The starting design was an antibody Fv that sat on an ATP-dependent DNA ligase-like protein from Bacillaceae, mainly through its VH loops. All structures and effects on binding here were computed, and none has been tested experimentally.

Target, possibly a single domain: MVTHCQYFEAIKQHELEGIVQKKADSKYQINKRSHDWLKVINYQYEDVYISGLRKDEFGLLLNFDNGRYAGLLEFMSQVNRKEFYKQYRDYIVEENDKFIYLDPKLKAKVKYRNLTKKGLLRIPSFVKWAN

Starting design: VH: QVQLQQPGAELVKPGASVKLSCKASGYDIDFFDMHWVKQRPGRGLEWIGRINPLFGHTAYNEKFKSKATLQVDKPSSTAYMQLSSLTSEDSAVYYCARGGDGFGGSPEYWGQGTTLTVSS VL: QAVVTQESALTTSPGETVTLTCRSSTGDDENIPMNNWVQEKPDHLFTGLIGGNGSRVPGVPARFSGSLIGDKAALTITGGQTEDEAIYFCALRYEGLTVFGGGTKLTVL

Predicted complex (target, then binder):
């Protein structure tokens, strides 16, 4: 279960600073004709569980498989939001004025740029539901 | 296809209130935040606020907290912004804009705007 | 209170590449940088171009691309066309709120 403290930490750690993948992946620079901040981005992938829903604006709280908080998902298509909203009520374990906390049974694959210093997914985007 | 329909113009008197509408079609209004934006000639864009239609939660630019109230009528798929205690400073074009599908909560789909004229 | 700064005006020619920039006035990490870009054409026609993760909004021509360069968001138009003459606004999230830049008038001659 994600606390309010973890939510606030996720917001502060969910910096959108790194859409441009810096030279942490030094193997390839696609289109060497531009700066190191290239338009083509190498993504990493992770399976996560949905552990909550933010009420203020769209956002899903994520956990890694080991139950540790993984960050906040804000990028998800209408088709996948529809599927989530159709079923999330079955997983509600606690609710307050800011969050609905969910039993983490809904599994998804997300893509992300890199991990933050605190080990959170940086700018995760929904890819697909996972079995 | 996502569409946001707004009335072209509204004429109101100083001191009154007005409720500007934004009819959404081509998607379920509950699934995406709705933003409201003010534009005056030569003054750029001012973000007024957003509402999460599913829960009714709102966030406002501090400048507009006492001026604007955001609401959604889910059955009609219509977002509303009420502006109160109107003055000539409220004369502007007002847009509704939906957040993006997979591109975050920033406005990506825009209505064509309502020109509000506050006339004594 | 955040201020988002953009070039006031830029001029380019058809076929040229031009880059518009956008930065926050704050120097701390309280901002969540977003690479969001919106185009305004005459008669208040607004079109979203680039979303917060840097991806093009569906239907936007491939000549538009978003990137981050240091503390700046950038919109690049590769091979600009006369129809790209417009005002371009960036947006930034600051403490859960959206703040627009002042807009860049792009002239294509």
């Amino acid at each position: 279960m994600v606390t309010h403290c973890q939510y606030f930490e996720a917001i502060k750690q969910h910096e959108l600073e790194g859409i441009v993948q810096k030279k942490a992946d030094s193997k390839y620079q696609i289109n060497k004709r531009s700066h190191d901040w290239l338009k083509v981005i190498n993504y990493q992938y992770e399976d996560v569980y949905i552990s909550g829903l933010r009420k203020d604006e769209f956002g899903l709280l994520l956990n890694f498989d080991n139950g540790r908080y993984a960050g906040l998902l804000e990028f998800m298509s209408q088709v996948n939001r529809k599927e989530f909203y159709k079923q999330y009520r079955d997983y509600i374990v606690e609710e307050n004025d800011k969050f609905i906390y969910l039993d983490p049974k809904l599994k998804a694959k997300v893509k992300y740029r890199n991990l933050t210093k605190k080990g959170l997914l940086r700018i995760p985007s929904f890819v697909k539901w996972a079995n | 296809q996502v569409q946001l329909q707004q009335p072209g113009a509204e004429l109101v008197k100083p001191g009154a209130s007005v409720k500007l509408s934004c009819k959404a079609s081509g998607y379920d209004i509950d699934f995406f935040d709705m933003h409201w934006v003010k534009q005056r000639p030569g003054r750029g864009l001012e973000w007024i606020g957003r509402i999460n239609p599913l829960f009714g939660h709102t966030a406002y630019n501090e400048k507009f907290k006492s001026k604007a109230t955001l609401q959604v009528d889910k059955p009609s798929s219509t977002a509303y912004m009420q502006l109160s205690s109107l003055t000539s400073e409220d004369s502007a074009v007002y847009y509704c804009a939906r957040g993006g599908d997979g591109f975050g909560g920033s406005p990506e789909y825009w209505g064509q705007g309502t020109t509000l004229t506050v006339s004594s | 209170q955040a201020v988002v700064t953009q070039e006031s005006a830029l001029t380019t020619s058809p076929g040229e590449t031009v880059t518009l920039t956008c930065r926050s006035s704050t120097g701390d990490d309280e901002n969540i940088p977003m690479n969001n870009w919106v185009q305004e054409k005459p008669d208040h026609l607004f079109t979203g171009l680039i979303g917060g993760n840097g991806s093009r909004v569906p239907g936007v021509p491939a000549r538009f691309s978003g990137s981050l360069i240091g503390d700046k968001a950038a919109l690049t138009i590769t091979g600009g066309q006369t129809e790209d003459e417009a005002i371009y606004f960036c947006a930034l999230r600051y403490e859960g709120l959206t703040v627009f830049g002042g807009g860049t008038k792009l002239t294509v001659l």

Numbering is sequential along each chain, and binder residues are marked VH or VL. VH Phe31, Phe32 and Leu54 lay against the target helix bearing Gln78, Arg81, Lys82 and Tyr85. At an acidic target loop, VH Arg50 formed salt bridges with Asp56 and Glu57, while VL Arg93 paired with target Glu57 and Glu74. Each variant was made from the incumbent, the best design so far.

## Variant 1

In the VH Gly102Leu variant, predicted recognition was far poorer than in the starting design. This CDR-H3 glycine had only grazed target Phe75, and the variant could not be placed reliably. The loop may need glycine's small size or backbone freedom.

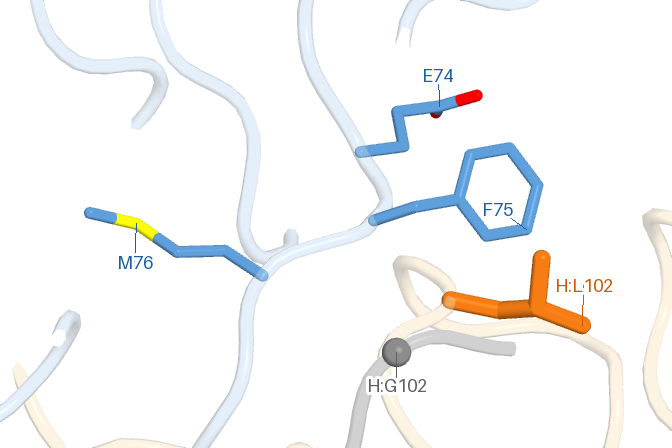
VH Gly102Leu is overlaid on the earlier pose near target Glu74, Phe75 and Met76 (old residue gray, new orange, target blue). Each close-up shows one of several predicted models, with close polar atoms joined by dashes; the description keeps to bonds found in a majority of the models.

## Variant 2

VH His57Asp with VL Pro33Asp was predicted to leave the binder holding less tightly. VL Asp33 gained a salt bridge to target Arg122, while VH Asp57, like the histidine, rested against target Lys55 and Asp56. Repulsion from Asp56 may have outweighed the new bridge, though neither replacement was tested alone.

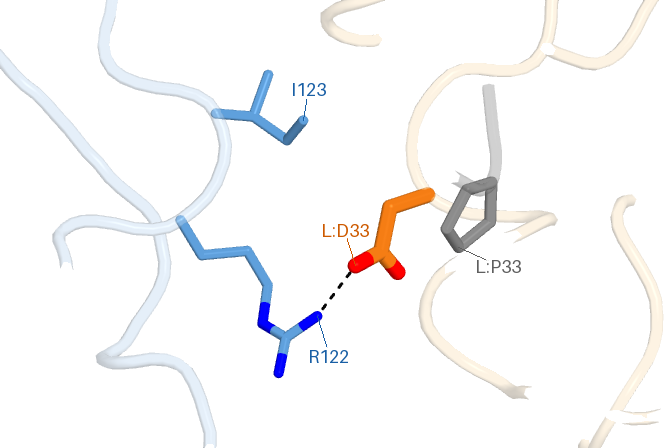
VL Pro33Asp is shown in the new pose with target Arg122 and Ile123.

## Variant 3

For VH Leu54Val with VL Asp29Ser, the computed outcome was strongly negative. Valine still met target Tyr85, and VL position 29 had no lasting contact either way. The pose shifted, however, and VH Asp33 lost its hydrogen bond to the target Phe58 backbone, a possible cause of the decline.

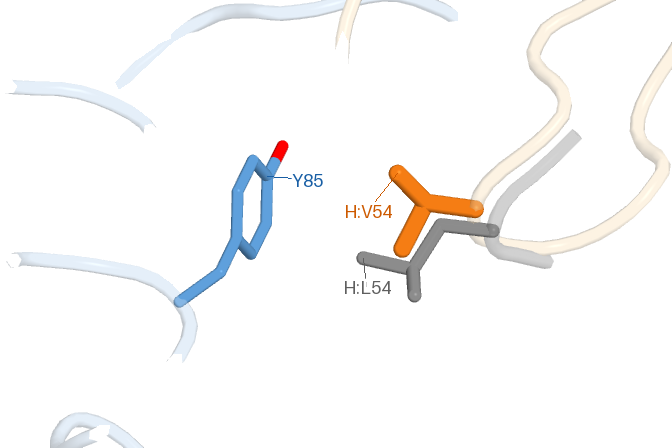
VH Leu54Val is shown beside target Tyr85.

## Variant 4

With VH Arg50Gly and VL Pro33Thr, modeled recognition was poorer than in the incumbent. Glycine gave up the salt bridges to target Asp56 and Glu57, while threonine merely brushed target Ile123. Losing charge pairing at the acidic loop was the likelier cost.

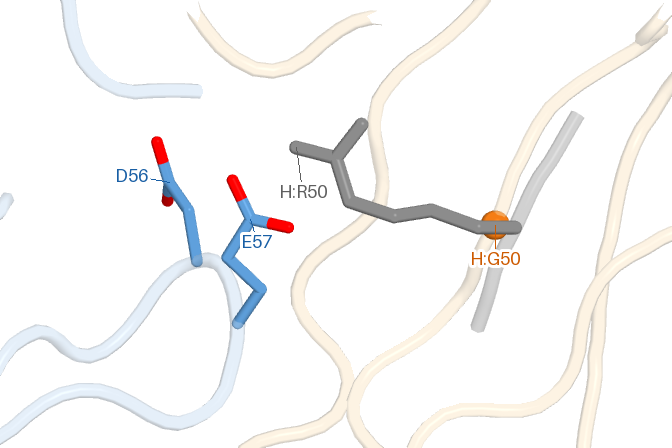
VH Arg50Gly is shown with target Asp56 and Glu57.

## Variant 5

VH Phe31Met was predicted to tighten binding, and this variant became the incumbent. Methionine kept the backbone hydrogen bond to target Arg81 and the contacts with Lys82 and Tyr85, and also settled against Gln78 and Arg81. Its flexible side chain probably followed the helix surface better than a rigid ring. As the pose adjusted, VL Glu30 reached target Lys117.

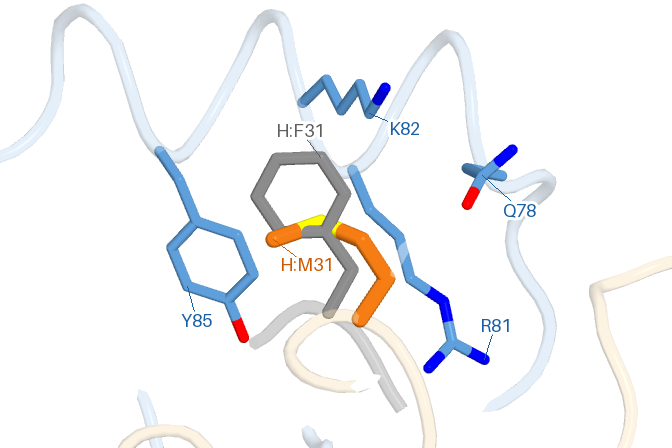
VH Phe31Met is shown with target Gln78, Arg81, Lys82 and Tyr85.

## Variant 6

The computed outcome of VH Gly105Asn was positive, and the replacement was kept. Where glycine had made no lasting contact, asparagine lay against target Glu57 and hydrogen-bonded to Glu74 and the Phe58 backbone. A neutral amide, able to donate and accept hydrogen bonds, seemed well suited to this polar patch.

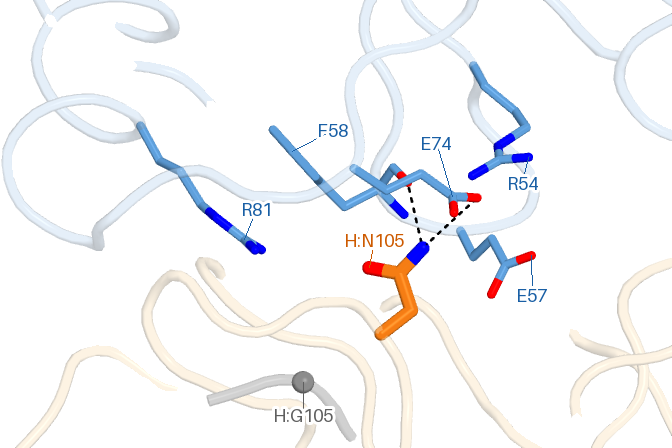
VH Gly105Asn is shown in the new pose with target Glu57, Phe58 and Glu74.

## Variant 7

In the variant combining VH Tyr27Ser and Phe32Arg, predicted recognition fell below the incumbent's. VH position 27 stayed peripheral. The new arginine hydrogen-bonded to target Gln78 but set a positive charge beside Arg81, where the ring had rested. Repulsion may explain the decline, along with the lost bond between VH Asp33 and the target Phe58 backbone.

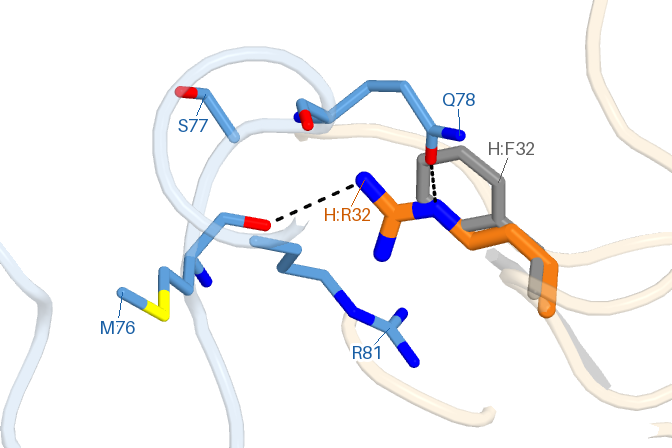
VH Phe32Arg is shown near target Gln78 and Arg81.

## Variant 8

VH His57Gly with VL Ile32Asp was predicted to leave binding about as tight, so the incumbent stood. Glycine surrendered most of the histidine's contact with target Lys55 and Asp56, while the previously idle VL position gained a salt bridge to target Arg113. Loss and gain may have canceled.

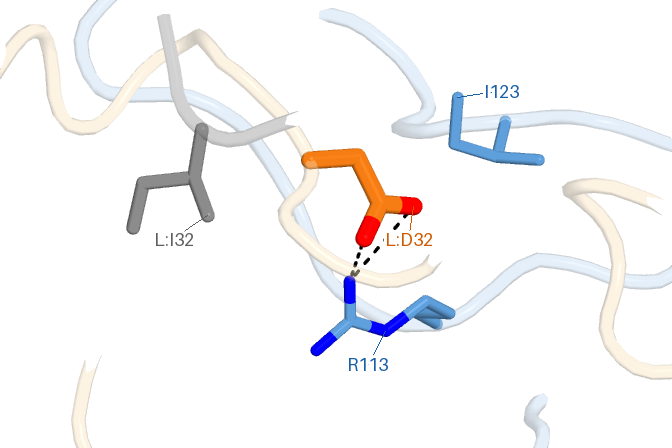
VL Ile32Asp is shown in the new pose with target Arg113 and Ile123.

## Variant 9

For VH Arg50Phe with His57Asp, the computed outcome was sharply negative. Phenylalanine touched target Asp56 and Glu57 but could not replace arginine's salt bridges, and VH Asp57 lay against target Asp56 without reaching Lys55. Removing a positive charge and adding a negative one probably suited this acidic loop badly.

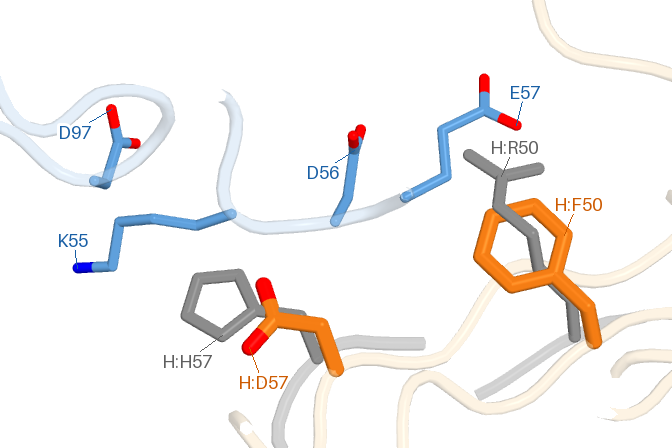
VH Arg50Phe and His57Asp are shown with target Lys55, Asp56 and Glu57.

## Variant 10

With VH Phe103Thr and VL Met34Ser, predicted recognition improved, and both were carried forward. The contacts did not explain why: VH position 103 only skimmed target Phe75 before and after, and VL position 34 stayed unengaged. In the shifted pose, VH Asn105 even lost its contacts with target Glu57 and Glu74. Neither replacement could be credited separately.

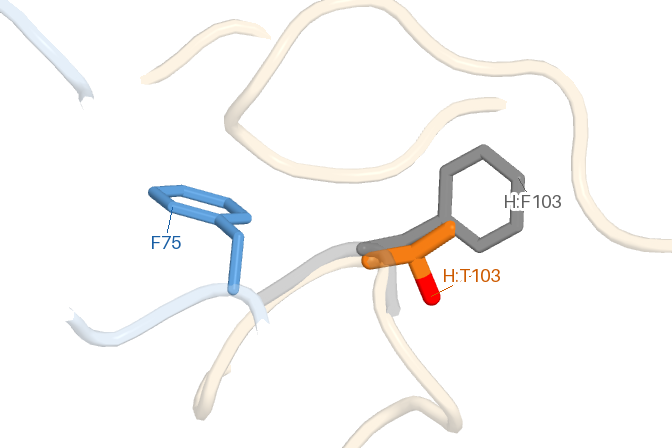
VH Phe103Thr is shown beside target Phe75.

## Variant 11

VL Gly96Tyr left expected affinity about the same and was not adopted. Glycine had grazed target Glu57, and the much larger tyrosine added only a glancing contact with Arg54. There was apparently room for a ring but little for it to grip.

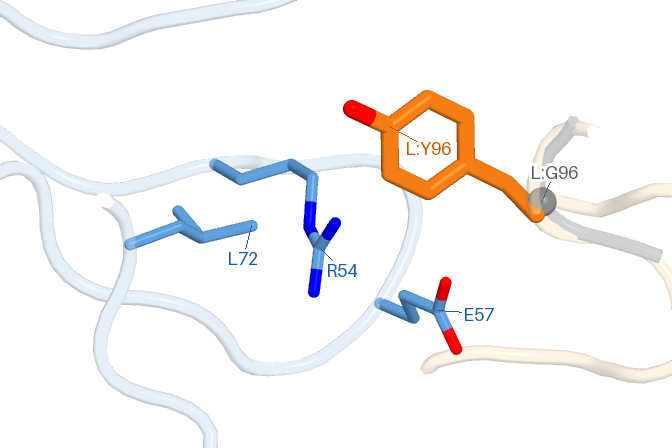
VL Gly96Tyr is shown with target Arg54, Glu57 and Leu72.

## Variant 12

The computed outcome of VH Gly100Lys with VL Asp29Tyr was strongly negative. By now VL Asp29 lay against target Lys117 and hydrogen-bonded through its backbone to Arg122, and tyrosine lost both interactions. VH Lys100 found no steady partner where glycine had brushed target Arg81. Either replacement could have been responsible.

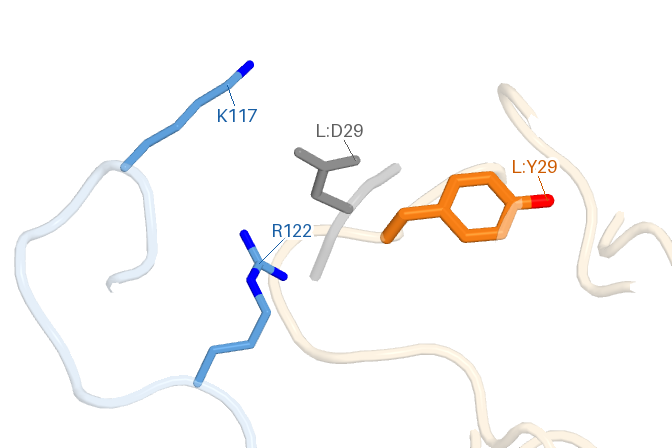
VL Asp29Tyr is shown with target Lys117 and Arg122.

## Variant 13

In the VH Asp28Thr variant, predicted recognition roughly equaled that of the incumbent, which was retained. Both residues made only marginal contact with target Gln78, suggesting that the charge contributed little.

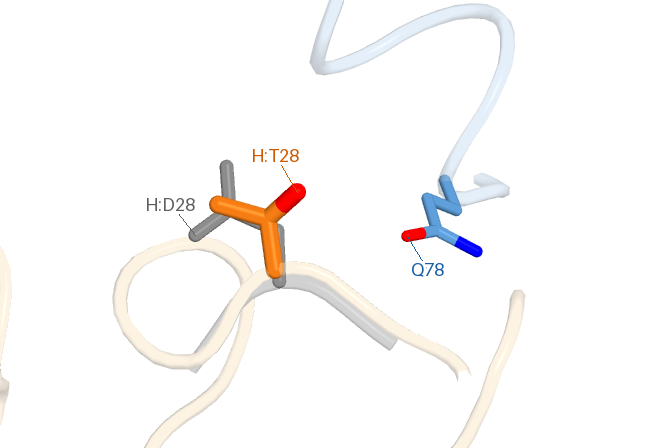
VH Asp28Thr is shown beside target Gln78.

## Variant 14

The reversion VH Asn105Gly was predicted to loosen binding, so asparagine stayed. Glycine lost the hydrogen bond to the target Phe58 backbone, asparagine's remaining steady contact. That bond therefore seemed valuable even without the earlier link to target Glu74.

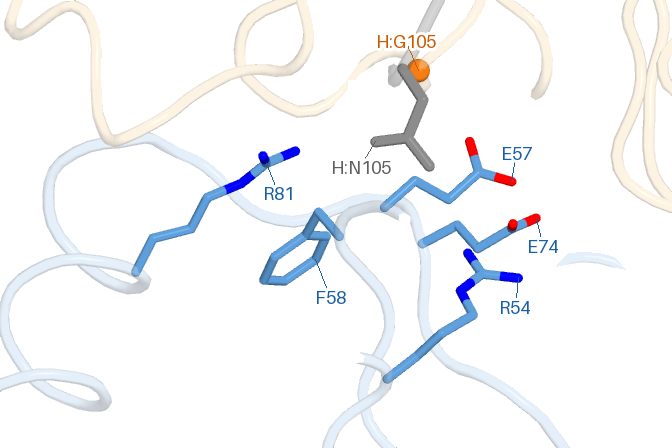
VH Asn105Gly is shown with target Glu57, Phe58 and Glu74.

## Variant 15

For VH Asp28Ser, the computed outcome was essentially flat, and the incumbent held. Serine, like aspartate and threonine, hardly reached target Gln78, consistent with a tolerant position at the rim.

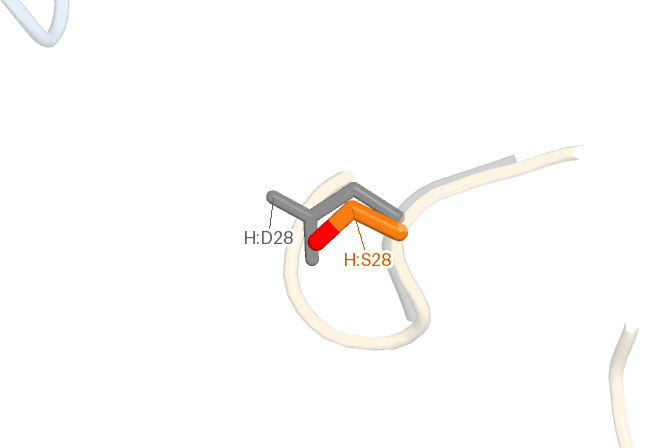
VH Asp28Ser is shown in the new pose, with no target residue close enough to draw.

## Variant 16

With VH Phe32Glu and Arg50Lys, modeled recognition was poorer than in the incumbent. Glutamate gained a salt bridge to target Arg81 and a hydrogen bond to Gln78. Lysine kept the bridge to target Glu57 but traded that to Asp56 for a hydrogen bond to its backbone. VH Asp33 and Asn52 also lost their bonds to the target backbone, so disruption around the acidic loop may have outweighed the new charge pair.

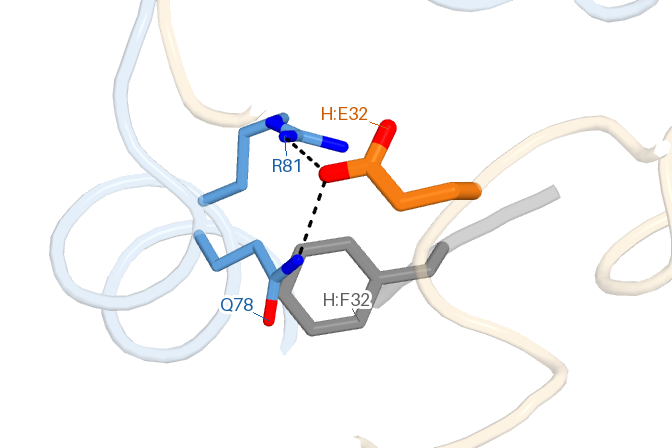
VH Phe32Glu is shown with target Gln78 and Arg81.

## The final design

The best design was variant 10, carrying VH Phe31Met, Phe103Thr and Gly105Asn with VL Met34Ser. It was predicted to bind far better than the start, and its interface was modeled with confidence.

Final design: VH: QVQLQQPGAELVKPGASVKLSCKASGYDIDMFDMHWVKQRPGRGLEWIGRINPLFGHTAYNEKFKSKATLQVDKPSSTAYMQLSSLTSEDSAVYYCARGGDGTGNSPEYWGQGTTLTVSS VL: QAVVTQESALTTSPGETVTLTCRSSTGDDENIPSNNWVQEKPDHLFTGLIGGNGSRVPGVPARFSGSLIGDKAALTITGGQTEDEAIYFCALRYEGLTVFGGGTKLTVL

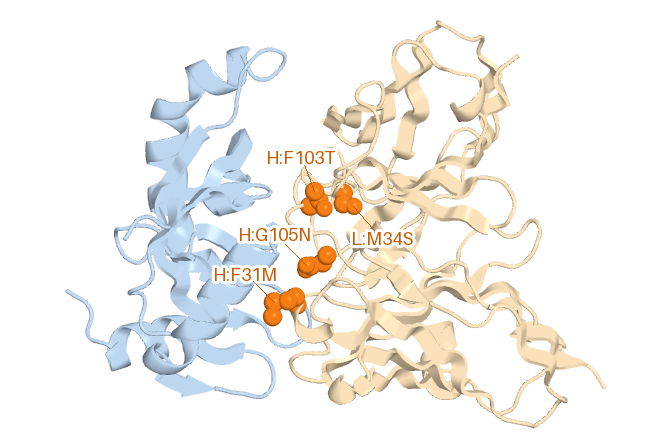
The final complex is shown with the target pale blue, the binder pale orange and the replaced side chains as orange spheres.

## What this target wants

Along the target helix, the predictions favored hydrophobic side chains: flexible VH Met31, supported by VH Phe32 and Leu54. At the acidic patch they favored the positive charges of VH Arg50 and VL Arg93, plus hydrogen bonds to the target backbone from VH Asp33, Asn52 and Asn105. VH Phe55 covered target Leu53 and Ile100, while VL Asp29 and Glu30 engaged target Lys117. Of these, only VH positions 31 and 105 were tested singly.

The predictions argued against bulk at VH Gly102 and against removing the VH Asn105 amide. Less certainly, because the replacements came in pairs, they disfavored losing VH Arg50 or VL Asp29, an acid at VH position 57, and either charge at VH position 32. Every variant that broke the bond from VH Asp33 to target Phe58 fared worse, and none that added a salt bridge improved predicted binding.